# Side-chain requirements of a nanobody directed at a fungal S10 domain protein

A surface that mixes nonpolar patches with charged side chains and exposed backbone poses a chemical problem: a binder must cover the hydrocarbon without leaving polar groups cut off from both water and hydrogen-bond partners. The site examined here, on a ribosomal protein S10 domain-containing protein from Dothideomycetes, was such a surface, formed by helices, strands and a lysine-bearing loop. All structures and binding effects described below were computed, and none was measured.

Target sequence: MSSFPLLFTLPPSSRHEIILYESSSKPSLKSLNKLLTSTIASSPNCAEFMAKHKSKDTVESIQEIRVHWSSEGRDRKMWPEYTVVTEENLTAVLEMLRIGVGRDVLEVKVGKAE

Starting nanobody (VHH) sequence: EVQLVESGGGLVQPGGSLRLSCAASGFTFSDDAEAWYRQAPGKGRELVAGIDFIGSANYADSVKGRFTISRDNAKNTLYLQMNSLRPEDTAVYYCAAWDVGDGLGIARIRYWGQGTLVTVSS

In silico complex, binder last:
Amino acid sequence: MSSFPLLFTLPPSSRHEIILYESSSKPSLKSLNKLLTSTIASSPNCAEFMAKHKSKDTVESIQEIRVHWSSEGRDRKMWPEYTVVTEENLTAVLEMLRIGVGRDVLEVKVGKAE
Amino acid sequence: EVQLVESGGGLVQPGGSLRLSCAASGFTFSDDAEAWYRQAPGKGRELVAGIDFIGSANYADSVKGRFTISRDNAKNTLYLQMNSLRPEDTAVYYCAAWDVGDGLGIARIRYWGQGTLVTVSS
Repeated sequence: MSSFPLLFTLPPSSRHEIILYESSSKPSLKSLNKLLTSTIASSPNCAEFMAKHKSKDTVESIQEIRVHWSSEGRDRKMWPEYTVVTEENLTAVLEMLRIGVGRDVLEVKVGKAE
Repeated sequence: EVQLVESGGGLVQPGGSLRLSCAASGFTFSDDAEAWYRQAPGKGRELVAGIDFIGSANYADSVKGRFTISRDNAKNTLYLQMNSLRPEDTAVYYCAAWDVGDGLGIARIRYWGQGTLVTVSS
């Protein structure tokens, strides 16, 4: 499969977005950040975050990406609630998201850019 | 190699205008956030205006209504139009750009220009 649906949220907003992620032999956090950024800028499903939670007084950027692992069909003693996405684990995280389509969610933390 | 090169600074009388430019090479401004900072003698560096990661403009209260930040993606250049200049705007102005570089997916200011001096004085 060369692509799969990817769910993400922008805490503390309760809304989510679904995008089509295209698999790559060389995924990177930079390319993931660009995809998320362009989606956040244009999607009406990100409008609650933009209206209620986005700062108008500071320059903001993506500060952290987490996978929130669904507990459905999983042993809660074996599965953490979340995993921080890093360059090192990105390929494995994307494969897990592909396998778990429809249940695992990226949480995209936006905040003051340092 | 990434370079940010500012230009357009100079001496101007109060009430005058200047337009600062920041040309980028080895880096694309639209990838994340970018901003203009300034530093007056004896003071810390402060944000003047920025375009955040989604393209929204933000301004320091002291410059709202007088300064306008913009970006020309075709020229890969960031601009600051400064109108109604005041003596307190005197500072070295720096272009800054965020990029992801530490393996944690966190965008941080990775690139700074060398700065361009703006002097507002009669």

Residues were numbered sequentially along each chain, without an antibody numbering scheme. Each variant carried one change to the binder and was compared with the template, the best design up to that point.

## 1. Phe53Tyr

Binder Phe53, in CDR2, lay against target Thr37, Ile40, Glu60, Ser61, Ile62 and Val110 and shared a backbone hydrogen bond with Glu60. Changing it to tyrosine yielded a binder predicted to grip the target about as firmly as the template, which was retained. Tyrosine kept all of these contacts, suggesting that this pocket between helix and strands tolerated the hydroxyl but gained nothing from it.

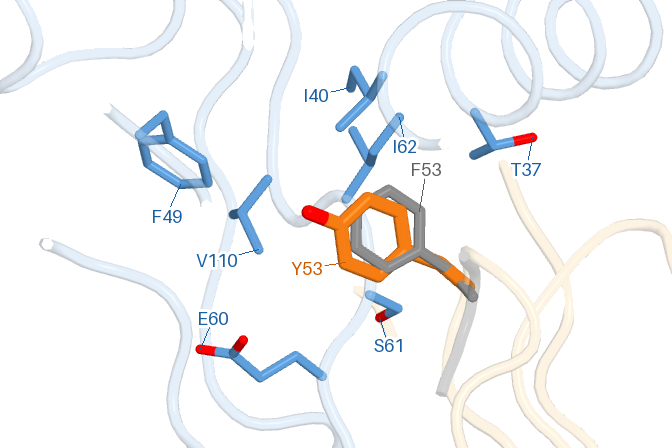
Phe53Tyr, with the old side chain in gray, the new one in orange, and target residues including Thr37, Ile40, Glu60 and Ile62 in blue. In every panel, a dashed line is a polar contact in that particular model; the text goes by what most predictions agree on, which may be fewer bonds.

## 2. Asp52Leu

Binder Asp52, in CDR2, formed a salt bridge with target Lys54 and rested on Val59 and Glu60. Checked in silico, leucine here looked like a severe downgrade and was not kept. No reliable bound arrangement emerged. A purely nonpolar side chain probably suited the polar groups around this position poorly.

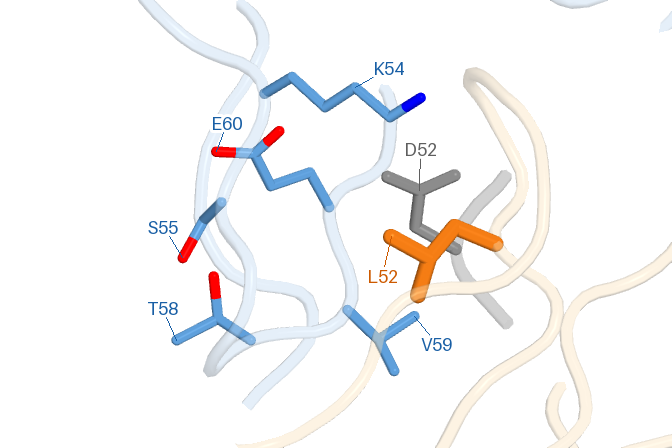
Asp52Leu beside target Lys54, Val59 and Glu60.

## 3. Trp98Gly

Binder Trp98, in CDR3, covered target Val59 and Ala113. With glycine in its place, the computed comparison came out far worse, and tryptophan stayed. The binder could no longer be placed with confidence. Removing the indole presumably sacrificed a broad packing surface, and glycine may also have loosened the loop.

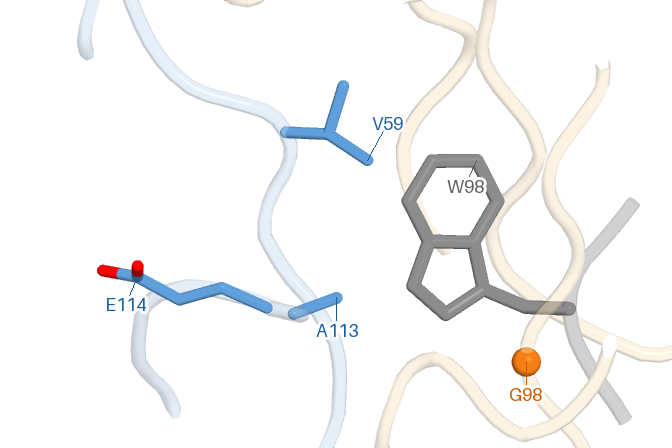
Trp98Gly with target Val59, Ala113 and Glu114.

## 4. Ala107Ile

This change enlarged binder Ala107, a CDR3 residue that only grazed target Ser61, Ile62 and Gln63. It made no appreciable difference to predicted binding, so the template stood. Isoleucine found no consistent partner on the target, and its extra hydrocarbon apparently went unused.

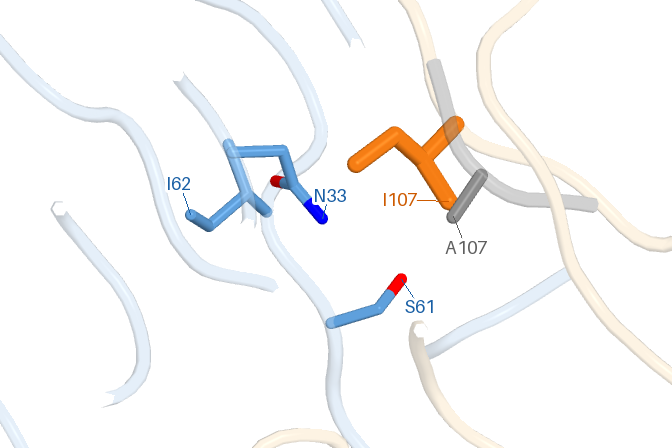
Ala107Ile near target Asn33, Ser61 and Ile62.

## 5. Phe53Trp

Tryptophan replaced binder Phe53, whose ring sat among target Thr37, Ile40, Ile62 and Val110. Modelling indicated impaired binding, and the change was dropped. The bound geometry was too uncertain to assign contacts. Since tyrosine had been tolerated, the fused rings were probably too large for the pocket.

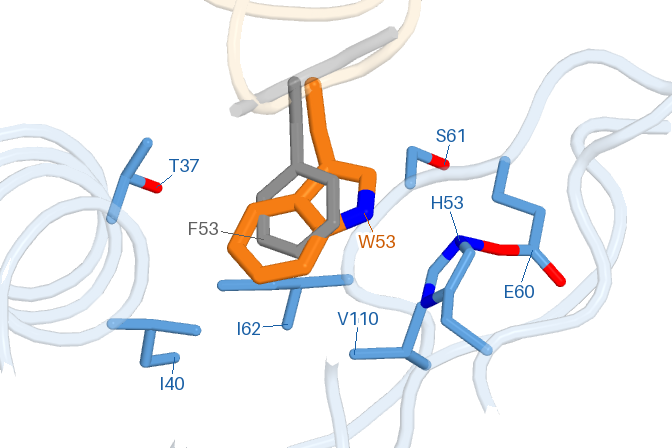
Phe53Trp among target Thr37, Ile40, Ile62 and Val110.

## 6. Asp52Ile

Isoleucine replaced binder Asp52, the residue paired with target Lys54 and adjoining Val59 and Glu60. Next to the template, this variant was predicted to bind far worse and was set aside. As with leucine, no dependable complex was obtained. The similar result from two differently branched hydrocarbons pointed to lost polarity as the likely cause.

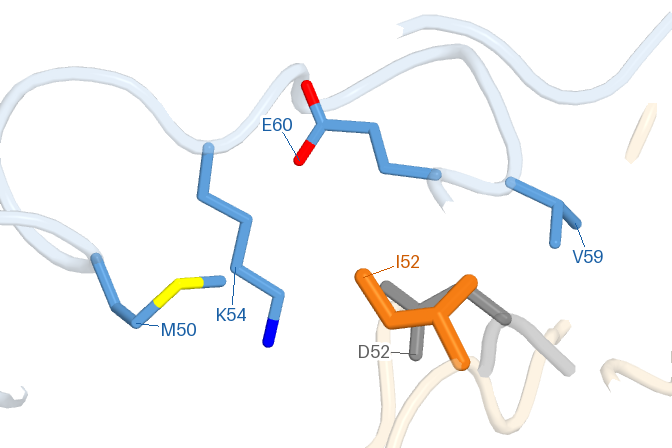
Asp52Ile with target Met50, Lys54, Val59 and Glu60.

## 7. Phe53Gln

Binder Phe53, which bridged the target helix at Ile40 and the strand at Ile62, became glutamine. The resulting binder was expected to hold the target much less firmly, and phenylalanine remained. Its position on the target was unresolved. A flexible polar amide was probably a poor substitute for a ring among largely nonpolar neighbours.

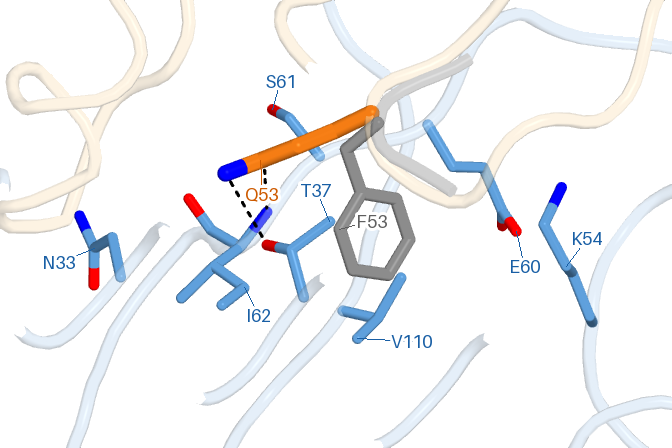
Phe53Gln with target Thr37, Glu60, Ile62 and Val110.

## 8. Phe53Leu

Leucine replaced binder Phe53 in the pocket lined by target Thr37, Ile40, Ile62 and Val110. In silico this looked like a downgrade, and it was not adopted. Leucine kept the backbone hydrogen bond to Glu60 and still met Thr37, Ser61 and Val110, but it lost Ile40 and Ile62. Nonpolar character seemed to supply only part of what the pocket required, with the reach of a ring supplying the rest.

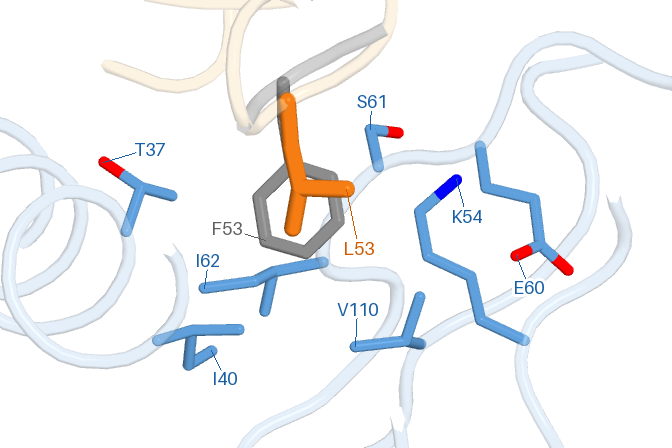
Phe53Leu among target Thr37, Ile40, Ser61, Ile62 and Val110.

## 9. Leu104Ile

Binder Leu104, in CDR3, brushed target Leu29, Val85 and Thr86. Its isomer isoleucine was computed to be roughly equivalent, leaving the template as it was. Ile104 made only glancing contact with target Thr86 and Glu88, consistent with a peripheral position. Binder Arg108 acquired a hydrogen bond to the target Ile62 backbone, without evident benefit.

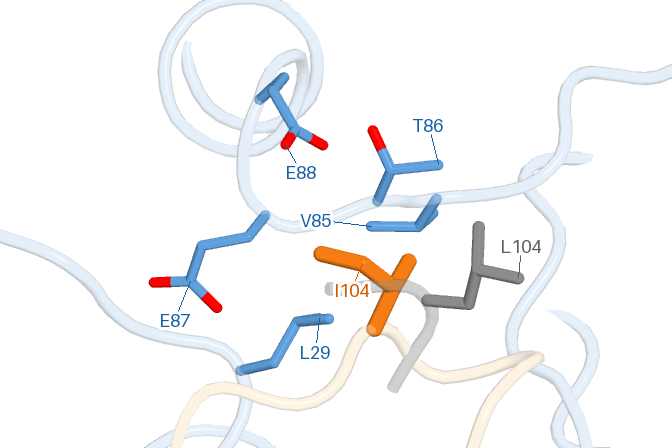
Leu104Ile near target Leu29, Val85, Thr86 and Glu88.

## 10. Ile54Trp

This change concerned binder Ile54, in CDR2, which nestled against target Ile40, Ala41, Met50 and Lys54. Tryptophan hurt predicted binding and was not retained. No trustworthy placement of the binder resulted, but the indole may have been too bulky for this helical patch.

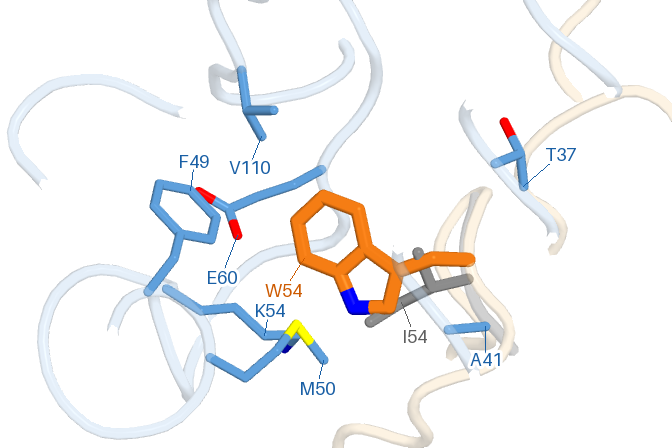
Ile54Trp with target Ala41, Phe49, Met50 and Lys54.

## 11. Arg108Pro

Proline replaced binder Arg108, a CDR3 residue with no persistent target contact. Modelling indicated improved binding, and this variant became the template. Pro108 lay against Gln63 on the target strand. Besides adding that contact, proline restricts backbone rotation and may have held the loop in a shape suited to binding.

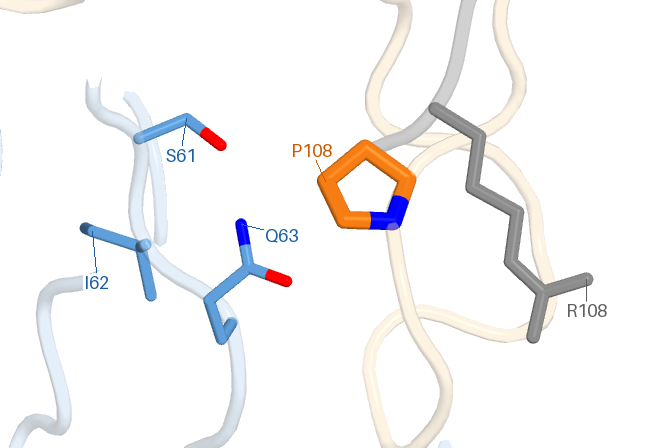
Arg108Pro beside target Ser61, Ile62 and Gln63.

## 12. Ile54Ala

In the new template, binder Ile54 contacted target Ala41 and Met50. The variant with alanine here was predicted to bind worse, so isoleucine was kept. Alanine scarcely reached either residue, and the salt bridge from binder Asp31 to target Lys34 was lost. A methyl group was probably too small to cover the patch.

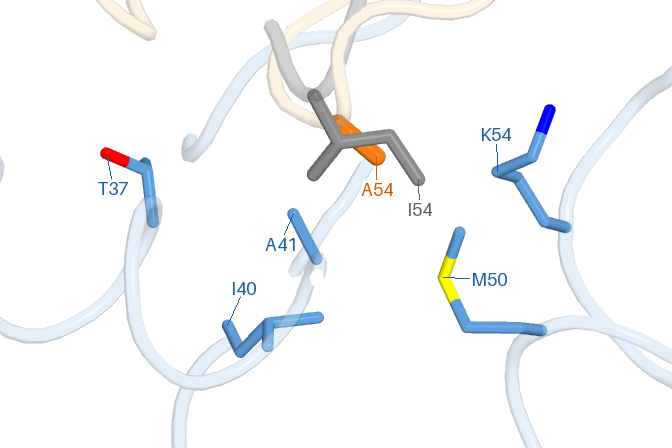
Ile54Ala with target Ile40, Ala41 and Met50.

## 13. Asp52Asn

Binder Asp52, which in this template rested on target Val59 and Glu60 without the Lys54 salt bridge, became asparagine. This yielded a binder predicted to grip more firmly, and the change was carried forward.

Asn52 formed a hydrogen bond with target Glu60. Binder Ser56 gained one with target Lys54, and binder Asn58 with the backbone of target Lys56, while binder Leu47 lost contact with Val59. The amide probably helped by preserving the size and polarity of aspartate while offering Glu60 a donor in place of a like charge.

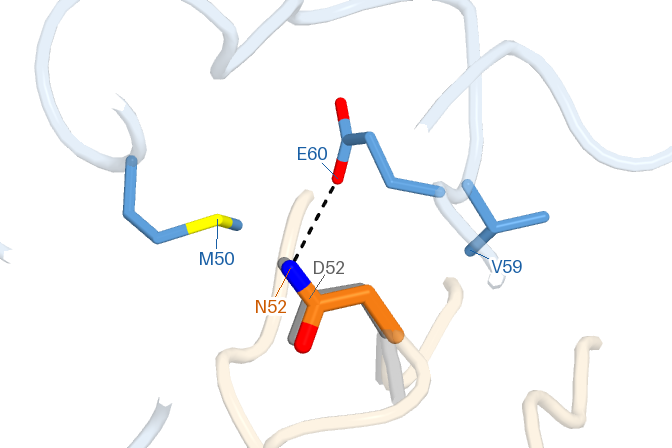
Asp52Asn beside target Met50, Val59 and Glu60.

## 14. Glu34Asn

Binder Glu34, in CDR1, made only marginal contact with target Val59. Evaluated in silico, asparagine here looked like an upgrade and entered the template. Asn34 touched Val59 just as lightly, and the hydrogen bond from binder Ser56 to target Lys54 disappeared, so the contacts did not explain the gain. Removing a charge close to the interface may have lowered the cost of excluding water.

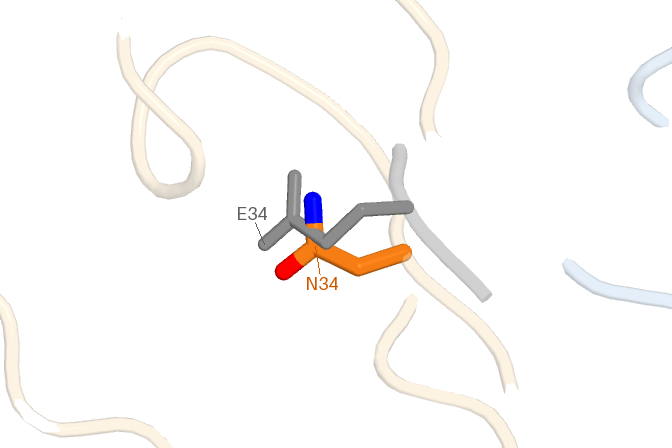
Glu34Asn, with no target residue close enough to be drawn.

## 15. Gly50Tyr

Tyrosine replaced binder Gly50, a CDR2 residue that just skimmed target Val59. Against the template, computed binding was far worse, and glycine stayed. Tyr50 pressed on target Thr58 and Val59 and hydrogen-bonded to the backbones of Ser55 and Thr58, while binder Leu47 regained Val59. However, binder Asn52 lost its hold on Glu60, and binder Ala33 parted from Val59. The large ring probably made its contacts by displacing more valuable ones.

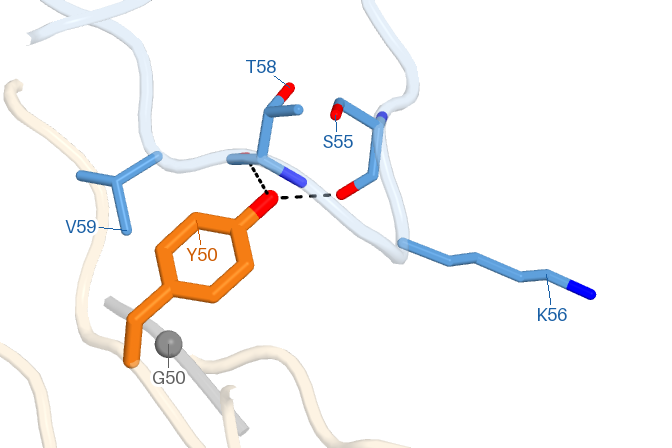
Gly50Tyr with target Ser55, Lys56, Thr58 and Val59.

## 16. Ile54Phe

Here phenylalanine replaced binder Ile54, which lay on target Ile40, Ala41 and Met50. The change weakened predicted binding and was discarded. The ring kept Ala41 and Met50 but exchanged Ile40 for target His53. Among several shifts elsewhere, binder Pro108 reached target Ser61, while binder Asn52 lost its hydrogen bond to Glu60. Taken with the tryptophan and alanine variants, this suggested a patch best matched by a medium-sized aliphatic side chain.

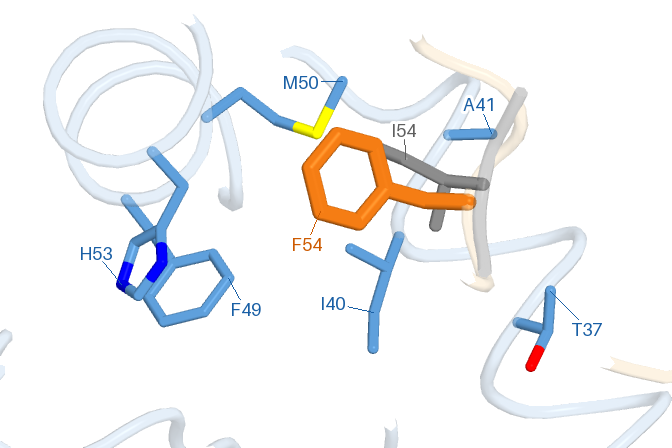
Ile54Phe among target Ile40, Ala41, Met50 and His53.

## 17. Asn52Ser

Binder Asn52, which contacted target Val59 and hydrogen-bonded to Glu60, was shortened to serine. The prediction was impaired binding, and asparagine was retained. Serine still touched Glu60 but lost both the hydrogen bond and the Val59 contact. Polarity alone therefore appeared insufficient without the length to reach a partner.

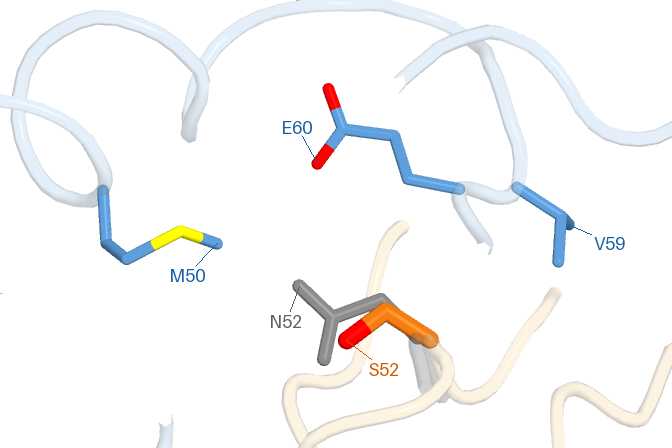
Asn52Ser beside target Met50, Val59 and Glu60.

## 18. Arg110Glu

Binder Arg110, in CDR3, lay along the target's terminal Glu114 and hydrogen-bonded to its backbone. Next to the template, the glutamate variant was predicted to bind worse and was not kept. Glu110 still touched Glu114 but lacked the hydrogen bond, although binder Pro108 regained target Gln63. Replacing a cationic donor with an acid beside an acidic chain end probably introduced repulsion.

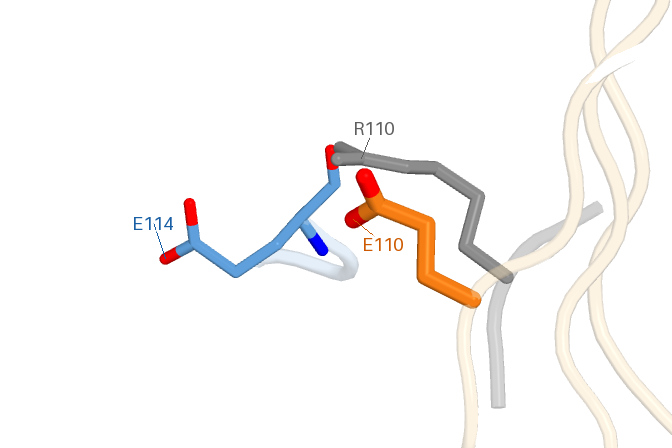
Arg110Glu beside target Glu114.

## 19. Ala107His

Histidine replaced binder Ala107, which lightly touched target Ile62 and Gln63. The resulting binder was expected to grip about as firmly as the template, which stayed unchanged. His107 settled against Gln63 and hydrogen-bonded to its backbone. That bond may merely have repaid the cost of removing water from both partners.

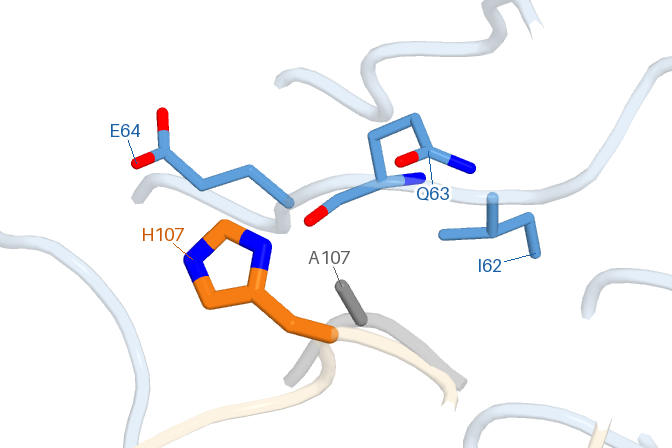
Ala107His with target Ile62, Gln63 and Glu64.

## Best-ranked design

The best design combined Arg108Pro, Asp52Asn and Glu34Asn. It was predicted to bind far better than the starting nanobody, and its interface was modelled with confidence.

Final sequence: EVQLVESGGGLVQPGGSLRLSCAASGFTFSDDANAWYRQAPGKGRELVAGINFIGSANYADSVKGRFTISRDNAKNTLYLQMNSLRPEDTAVYYCAAWDVGDGLGIAPIRYWGQGTLVTVSS

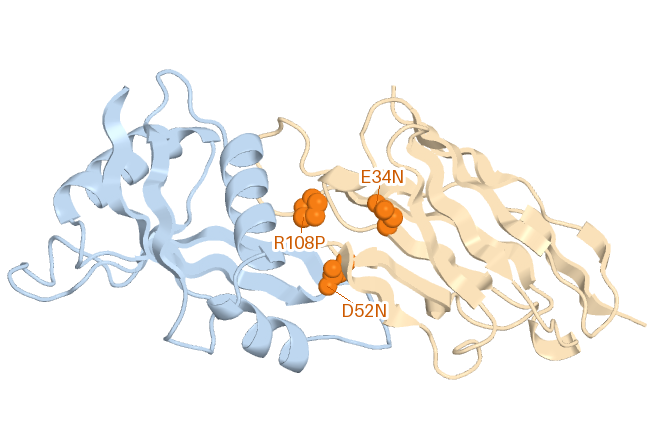
The whole final complex, with the target in pale blue, the binder in pale orange and the side chains that differ from the start as orange spheres.

## What the predictions favored at this site

The predictions favored an interface centred on CDR2 and the target segment from Val59 to Ile62. Binder position 53 called for a single aromatic ring, phenylalanine or tyrosine, reaching target Ile40 and Ile62. Position 54 did best with isoleucine against target Ala41 and Met50, and position 52 with a neutral amide able to hydrogen-bond to target Glu60.

In CDR3, the preferred residues were Trp98 over target Val59 and Ala113, proline at 108, and Arg110 beside target Glu114. In CDR1, asparagine ranked above glutamate at 34 for reasons that remained unclear. Binder positions 104 and 107 were indifferent to the changes tried.

The predictions disfavored hydrocarbons or serine at binder position 52, nonaromatic or oversized residues at 53, and alanine or aromatics at 54. They also argued against stripping the side chain from 98, reversing the charge at 110, or putting a large ring in place of Gly50, where new contacts came at the expense of existing ones.